The target is dynein light chain: MCHQKAVIKNADMSEMRQDSVECATQALEKCNVEKDIAAQIKKEFDKKYNPTWHCIVGRHFGSYVTHETKHFIYFCLGQVAILLFKSG

The starting design is a 93-residue minibinder: PPLRPRRINVRGMSDEELVALAARIVREHPELRRQAEEGYPVVPLLGEKFVFLFYENGRLVDAEIDDDGAYAARAAPEKPEDDFDMIISFALQ

Modelled complex:
Amino acid sequence: MCHQKAVIKNADMSEMRQDSVECATQALEKCNVEKDIAAQIKKEFDKKYNPTWHCIVGRHFGSYVTHETKHFIYFCLGQVAILLFKSG
Amino acid sequence: PPLRPRRINVRGMSDEELVALAARIVREHPELRRQAEEGYPVVPLLGEKFVFLFYENGRLVDAEIDDDGAYAARAAPEKPEDDFDMIISFALQ
């Protein structure tokens, strides 16, 4: 898919939603490896919004997580799904 | 009774115990079980650790434990255009 459109599938997040998508967009432009994309997003969010954030990047996966209220987003961008949340 | 997603104490658990607990969570949640049976990886977060569970033909065939906080899910087989491939549970603090 040549177009990078974000589709938010689930969110418990208010003002950070757009920053999540922008951060992921930049990470996808800078990094080609999914692990590095996840690491870049986590690093930026830990820095900007305090630890501890977790980020999973992949095409298909299920998950079972606990998150802090208002600190959870799951979205698709390009050909990957991105799970980003604060726990802990 | 079902496991509470937030209050699981994993201190002192071995890797084998963590995998068993993660597999129990998947078994007790029908949507996660269905995704596992369809061949998608399922990744519970237990304490600070992601426990990656990999299924083939409905059987658990591999597990990985990761605590880096930034993870890439293994490649999954191509699936039909239905894209319901994730079950997320959470609890408020």

Every structure and every effect on binding described here is computed rather than measured.

The first variant, Leu32→Gln/Asp85→Phe, ranks lower than the starting design, which remains the incumbent. Binder Leu32 originally rests against target Tyr64, while Asp85, in a binder loop, hydrogen-bonds to target His60 and Tyr74. The variant has no reliable predicted pose. Either a polar group beside Tyr64 or a bulky ring in that loop could be responsible.

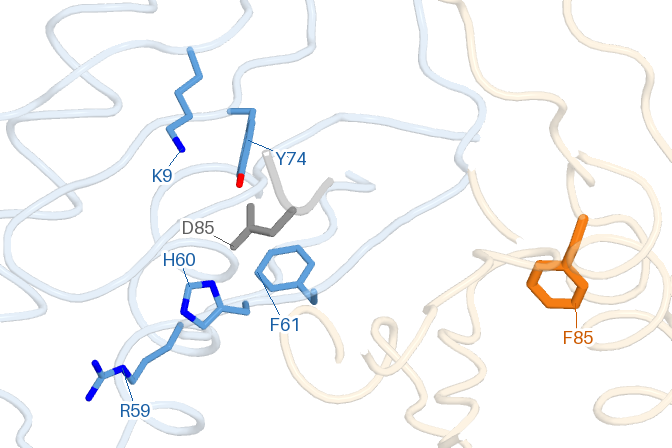
Asp85→Phe, overlaid on the earlier pose, with the old side chain gray, the new one orange and target residues, including His60 and Tyr74, blue. In every panel, a dashed line is a polar contact in that particular model; some don't hold up in repeat predictions, and the text doesn't count them.

Phe50→Tyr/Asp83→Leu ranks about level with the incumbent and is dropped. Binder Phe50 touches target His54, Ile56 and Phe85. Tyrosine adds a hydrogen bond to His54 but gives up the hydrophobic partners, perhaps an even trade. Neither residue at binder position 83 engages the target steadily.

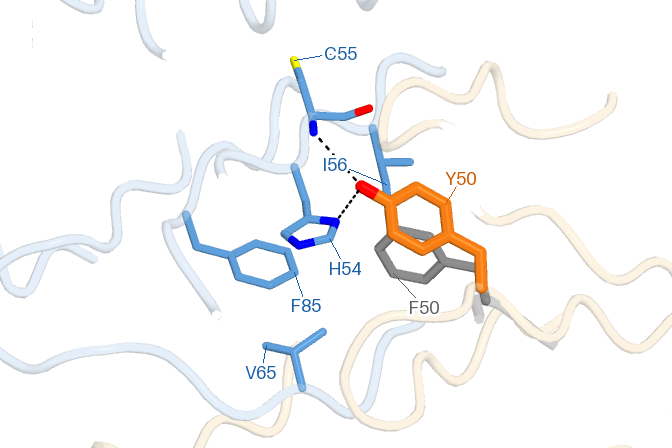
Phe50→Tyr beside target His54, Ile56 and Phe85.

Asp83→Gly/Asp85→Gly ranks higher and becomes the incumbent. Where binder Asp85 bonded to target His60 and Tyr74, the loop now uses its backbone: Gly83 hydrogen-bonds to His60 and Gly85 to Tyr74. Binder Ile87 and Phe90 also gain contact with target Gly62 and Thr66, respectively. Glycine's flexibility may help this whole stretch settle.

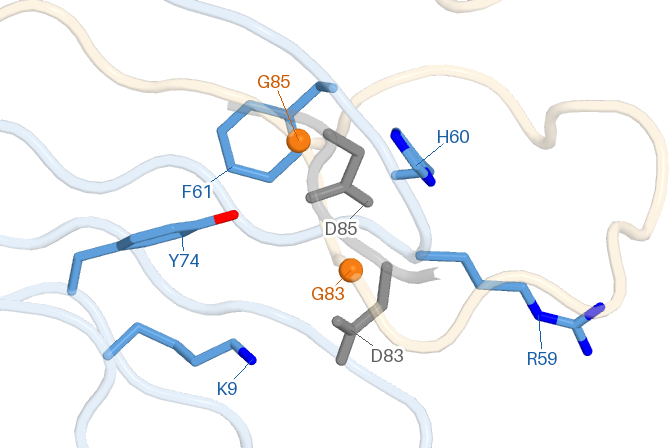
Asp83→Gly/Asp85→Gly near target Lys9, His60 and Tyr74.

With His29→Trp/Leu32→Ile, the design ranks far lower. Both original binder residues lie against target Tyr64, and Leu32 also meets target Gly62. The variant cannot be placed with confidence, so crowding by the larger tryptophan or the differently branched isoleucine is only a possibility.

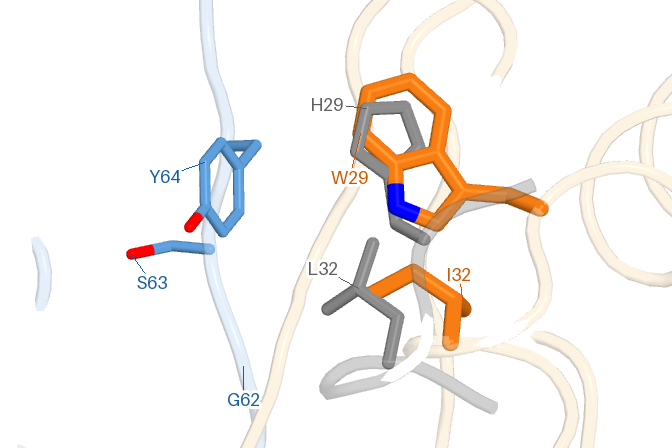
His29→Trp/Leu32→Ile with target Gly62, Ser63 and Tyr64.

Tyr40→Phe/Ala70→Val also ranks far below the incumbent. Binder Tyr40 leans on target His60, and binder Ala70 sits against Ala38, Ala39 and Lys42 of a target helix. No dependable pose emerges for the variant. Valine may be too wide for that helix surface, though the missing tyrosine hydroxyl could matter too.

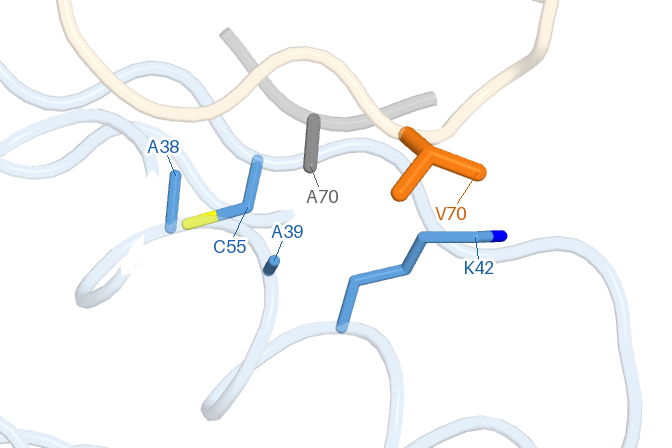
Ala70→Val, overlaid on the earlier pose, near target Ala38, Ala39 and Lys42.

Phe90→Pro/Leu92→Arg ranks lower. In the incumbent, these binder strand residues pair their backbones with target Val65 and His67. Afterward, Pro90 only grazes that stretch and Arg92 just brushes target Thr69. Proline lacks a backbone NH and fits strands poorly, which could explain the lost pairing, although arginine may contribute.

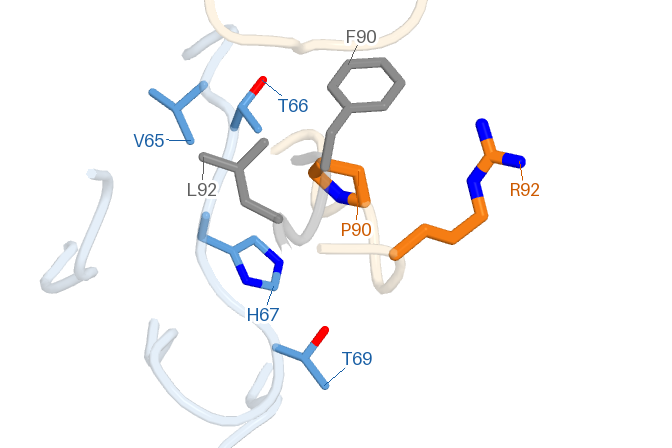
Phe90→Pro/Leu92→Arg along target Val65, His67 and Thr69, with the old binder overlaid on the new pose.

Pro44→Val/Ala73→Pro ranks far higher and takes over as incumbent. Binder Val44 packs against target Tyr64, which proline hardly reached, and neighboring Val43 gains a backbone hydrogen bond to it. Binder Pro73 loses alanine's backbone bond to target Val57 but touches target Ile56 as well as Phe61. The salt bridge from binder Asp68 to target Lys35 disappears. Freeing a strand of proline and stiffening a loop with it may both help, but their effects cannot be separated.

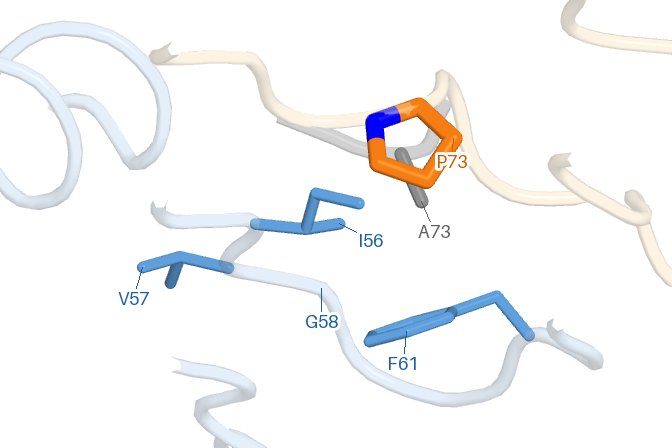
Ala73→Pro beside target Ile56, Val57 and Phe61.

Arg7→Tyr/Ile88→Tyr leaves the ranking essentially unchanged and is not kept. Binder position 7 has no lasting target contact either way. Like isoleucine, binder Tyr88 pairs its backbone with target Ser63 and Val65 and lies against Tyr64, so the ring seems to add little.

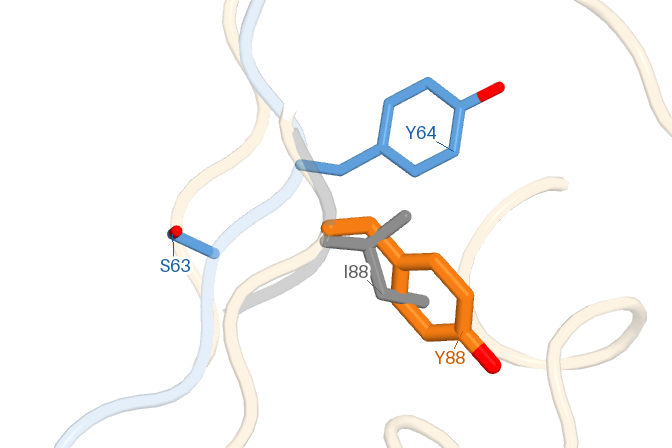
Ile88→Tyr next to target Ser63 and Tyr64.

Val44→Ile/Leu92→Glu ranks about the same as the incumbent, which stays. Binder Ile44 preserves the contact with target Tyr64. Binder Glu92 shifts its packing from target His67 and Glu68 to Thr66 and pairs its backbone with Thr69 as well as His67. Binder Asp68 regains its salt bridge, yet these changes bring no clear net gain.

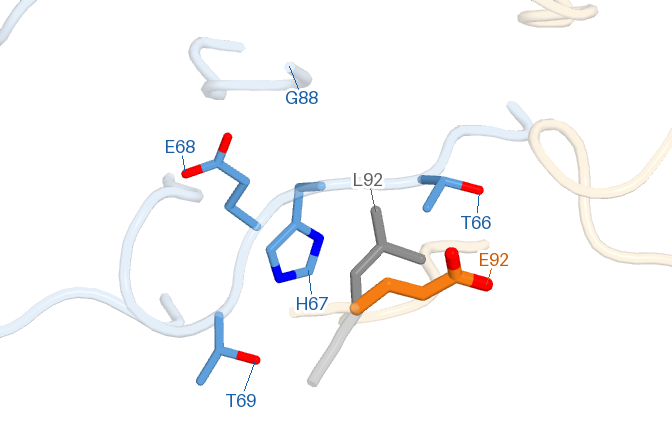
Leu92→Glu among target Thr66, His67, Glu68 and Thr69.

The variant Arg7→Ala/Val43→Lys/Phe52→Tyr ranks far lower. Of the original binder residues, Val43 is the most engaged, touching target Ile56 and Ser63 and pairing with the backbone of Gly62 and Tyr64. Phe52 only skims Ile56. Burying a lysine charge is a plausible problem, but there is no trustworthy pose to confirm it.

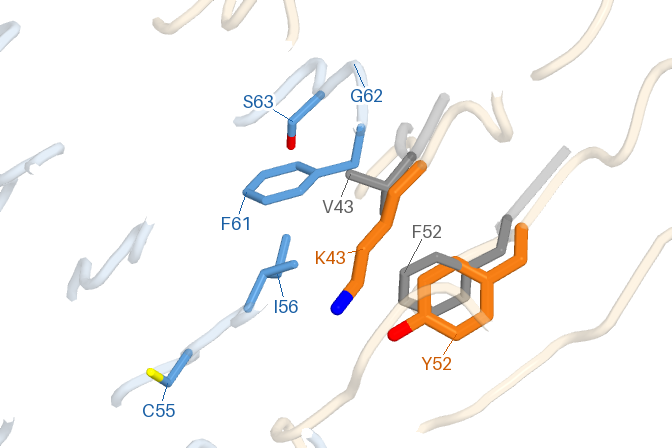
Val43→Lys/Phe52→Tyr near target Ile56, Gly62 and Ser63.

Val42→Leu/Ile87→Phe/Ile88→Val lands far lower in the ranking. Binder Leu42 still meets target Gly62. Binder Phe87 keeps target Tyr74 but exchanges Phe72 for Ser63 and Leu83, while binder Val88 loses the backbone bond to target Val65. The bond from binder Gln35 to target His60 also goes. The larger side chains may push the strands out of alignment.

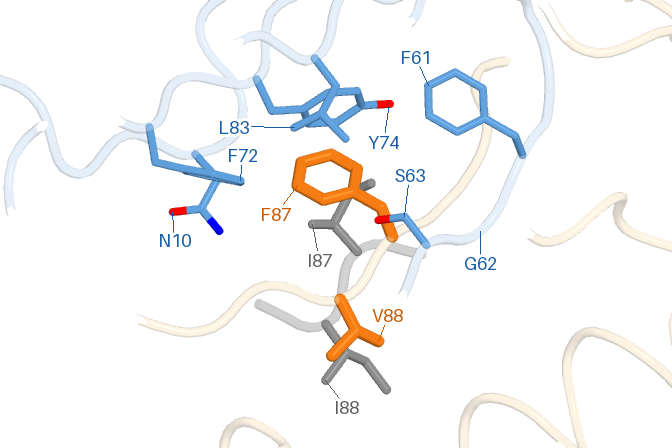
Ile87→Phe/Ile88→Val with target Ser63, Phe72, Tyr74 and Leu83.

Gln35→Glu/Leu92→Glu ranks higher and is carried forward. Binder Glu92 again packs against target Thr66 and pairs with His67 and Thr69, and binder Asp68 recovers its salt bridge. Binder Glu35 retains glutamine's hydrogen bond to target His60, perhaps as a better acceptor. Since Glu92 brought no gain alongside Ile44, Glu35 is a likely contributor, though it is not tested alone.

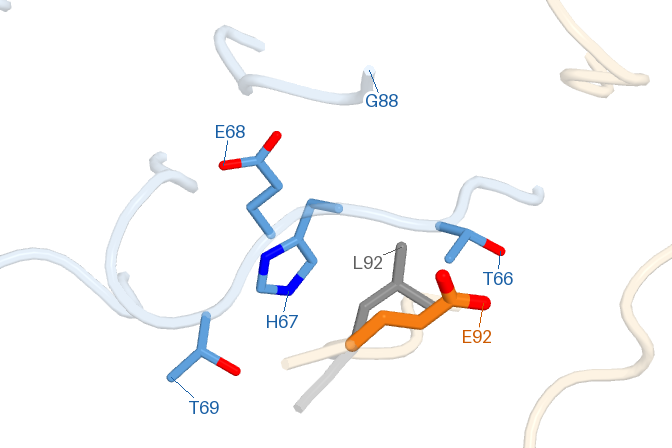
Leu92→Glu beside target Thr66, His67 and Thr69.

Asp68→Glu/Ile88→Val/Ala91→Ser roughly ties with the incumbent and is set aside. Binder Glu68 loses the salt bridge to target Lys35, while binder Ser91 hydrogen-bonds to target Thr69, which alanine scarcely reached. These effects may cancel. Binder Val88 keeps isoleucine's contacts, suggesting that valine itself is tolerated.

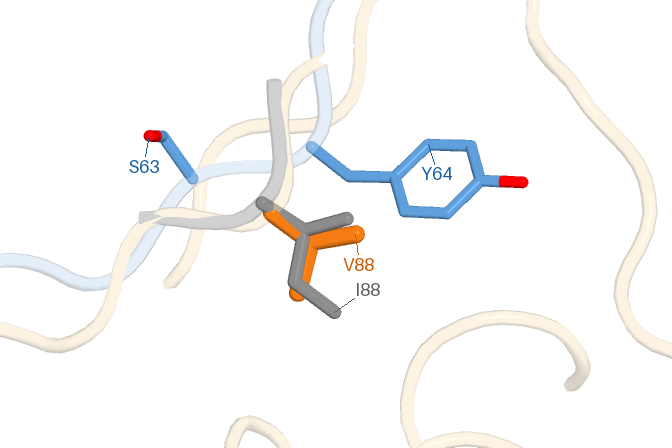
Ile88→Val against target Ser63 and Tyr64.

The ranking hardly moves with Phe84→Ala/Ile87→Val, so the incumbent stands. Binder Ala84 keeps target Lys9 and Tyr74 but no longer reaches Val7, Phe75 or Cys76. Binder Val87 still touches target Phe72 and Tyr74. The ring's broad footprint appears dispensable, though a new contact between binder Glu81 and target His60 may compensate.

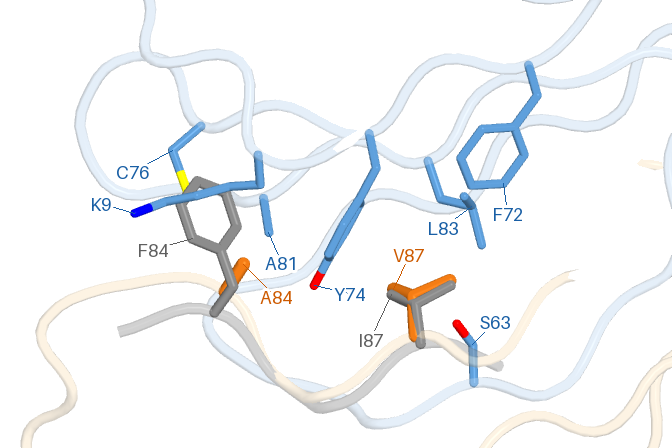
Phe84→Ala/Ile87→Val near target Lys9, Phe72, Tyr74 and Cys76.

Phe50→Ala/Ile88→Val/Ala91→Ser ranks higher, making it the incumbent. Binder Ala50 gives up the packing against target His54, Ile56 and Phe85. Binder Val88 maintains the strand pairing, and Ser91 settles against target Thr69. Elsewhere, binder Val43 gains a hydrogen bond to target Ser63, and binder Ile87 reaches target Leu83. Removing the ring may let other residues seat better, but the contacts do not clearly explain the gain.

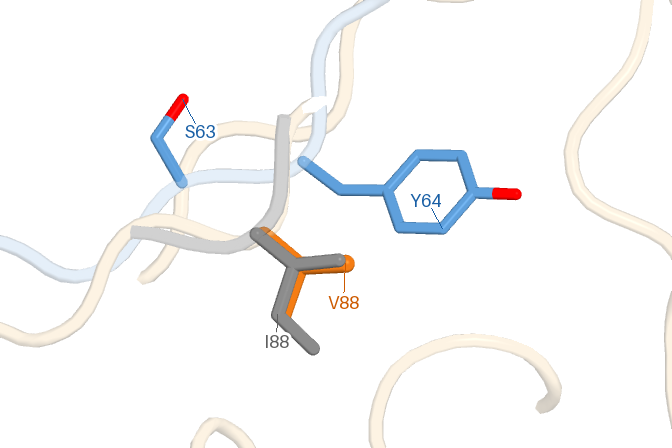
Ile88→Val alongside target Ser63 and Tyr64.

Tyr40→Trp/Ala70→Trp/Ser89→Leu ranks far lower. Binder Trp40 stays on target His60, and binder Trp70 spreads over more of the target helix, from Lys35 to Lys43. Meanwhile, binder Asp68 loses its salt bridge and Leu89 loses serine's contact with target Phe72. The added bulk seems to disturb more than its extra contact repays.

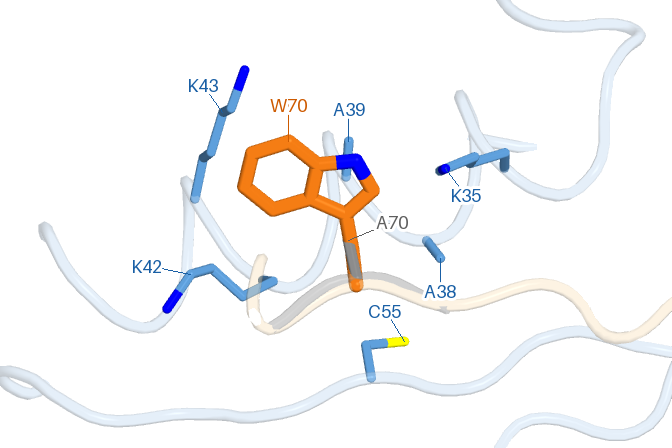
Ala70→Trp against target Lys35, Ala38, Ala39, Lys42 and Lys43.

Tyr40→Asn/Tyr71→Ile comes in lower than the incumbent. Binder Asn40 stays against target His60 and adds a hydrogen bond. Binder Ile71 preserves the backbone pairing with target Cys55 and Val57 and the contact with Ile56, but loses tyrosine's packing and hydrogen bond with target His54. That loss may outweigh the new bond.

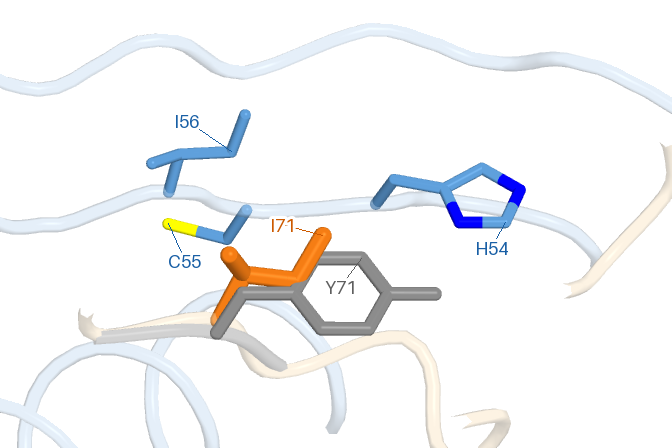
Tyr71→Ile beside target His54, Cys55 and Ile56.

With Leu32→Phe/Tyr71→Thr, the design ranks far lower. Binder Phe32 touches the same target residues as leucine, Gly62 through Tyr64. Binder Thr71 keeps its backbone bonds but reaches neither His54 nor Ile56 on the target. This fits a need for a large side chain there, although strain from Phe32 cannot be excluded.

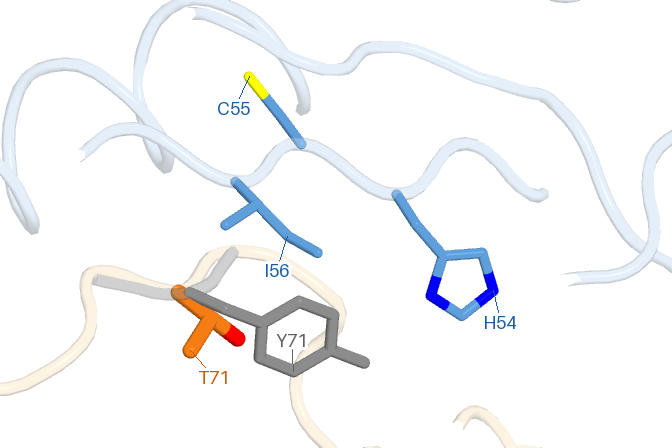
Tyr71→Thr with target His54, Cys55 and Ile56.

The best design overall ranks far higher than the start and has a confidently predicted interface. It carries Gln35→Glu/Pro44→Val/Phe50→Ala/Ala73→Pro/Asp83→Gly/Asp85→Gly/Ile88→Val/Ala91→Ser/Leu92→Glu.

Its sequence is: PPLRPRRINVRGMSDEELVALAARIVREHPELRREAEEGYPVVVLLGEKAVFLFYENGRLVDAEIDDDGAYAPRAAPEKPEDGFGMIVSFSEQ

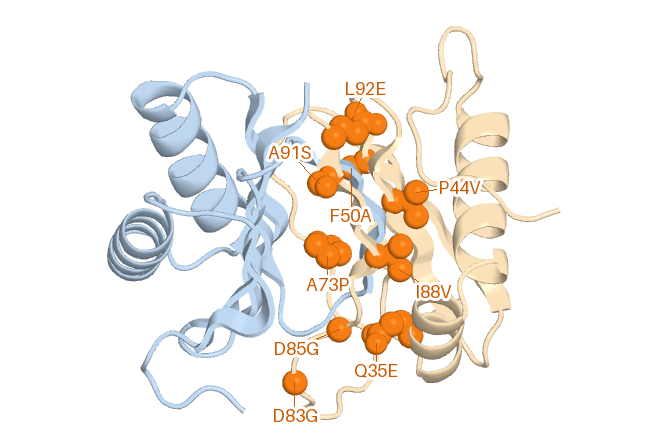
The final complex, with the target pale blue, the binder pale orange and side chains that differ from the start as orange spheres.

The predictions favor a binder built around backbone pairing. Binder Pro41, Val43 and Leu45 pair with target Gly62 and Tyr64, binder Gly69 and Tyr71 with target Cys55 and Val57, and binder residues 86 to 92 with the target stretch from Ser63 to Thr69. Around target Tyr64, they favor keeping binder His29 and Leu32, with valine or isoleucine at position 44, while position 88 accepts valine, isoleucine or tyrosine.

Elsewhere on the binder, the favored pattern is a compact hydrophobic residue at 43 and 87, alanine at 70 against the target helix, tyrosine at 71 to reach target His54 and Ile56, and proline at 73. Near target His60 and Tyr74, it includes glutamate at 35, tyrosine at 40 and glycines at 83 and 85. Aromatic rings at 50 and 84 appear optional. Because the replacements come in groups, each warning is tentative, but the predictions argue against proline in the pairing strands, a charge at 43, a smaller residue at 71, and added bulk at 29, 70 or 87.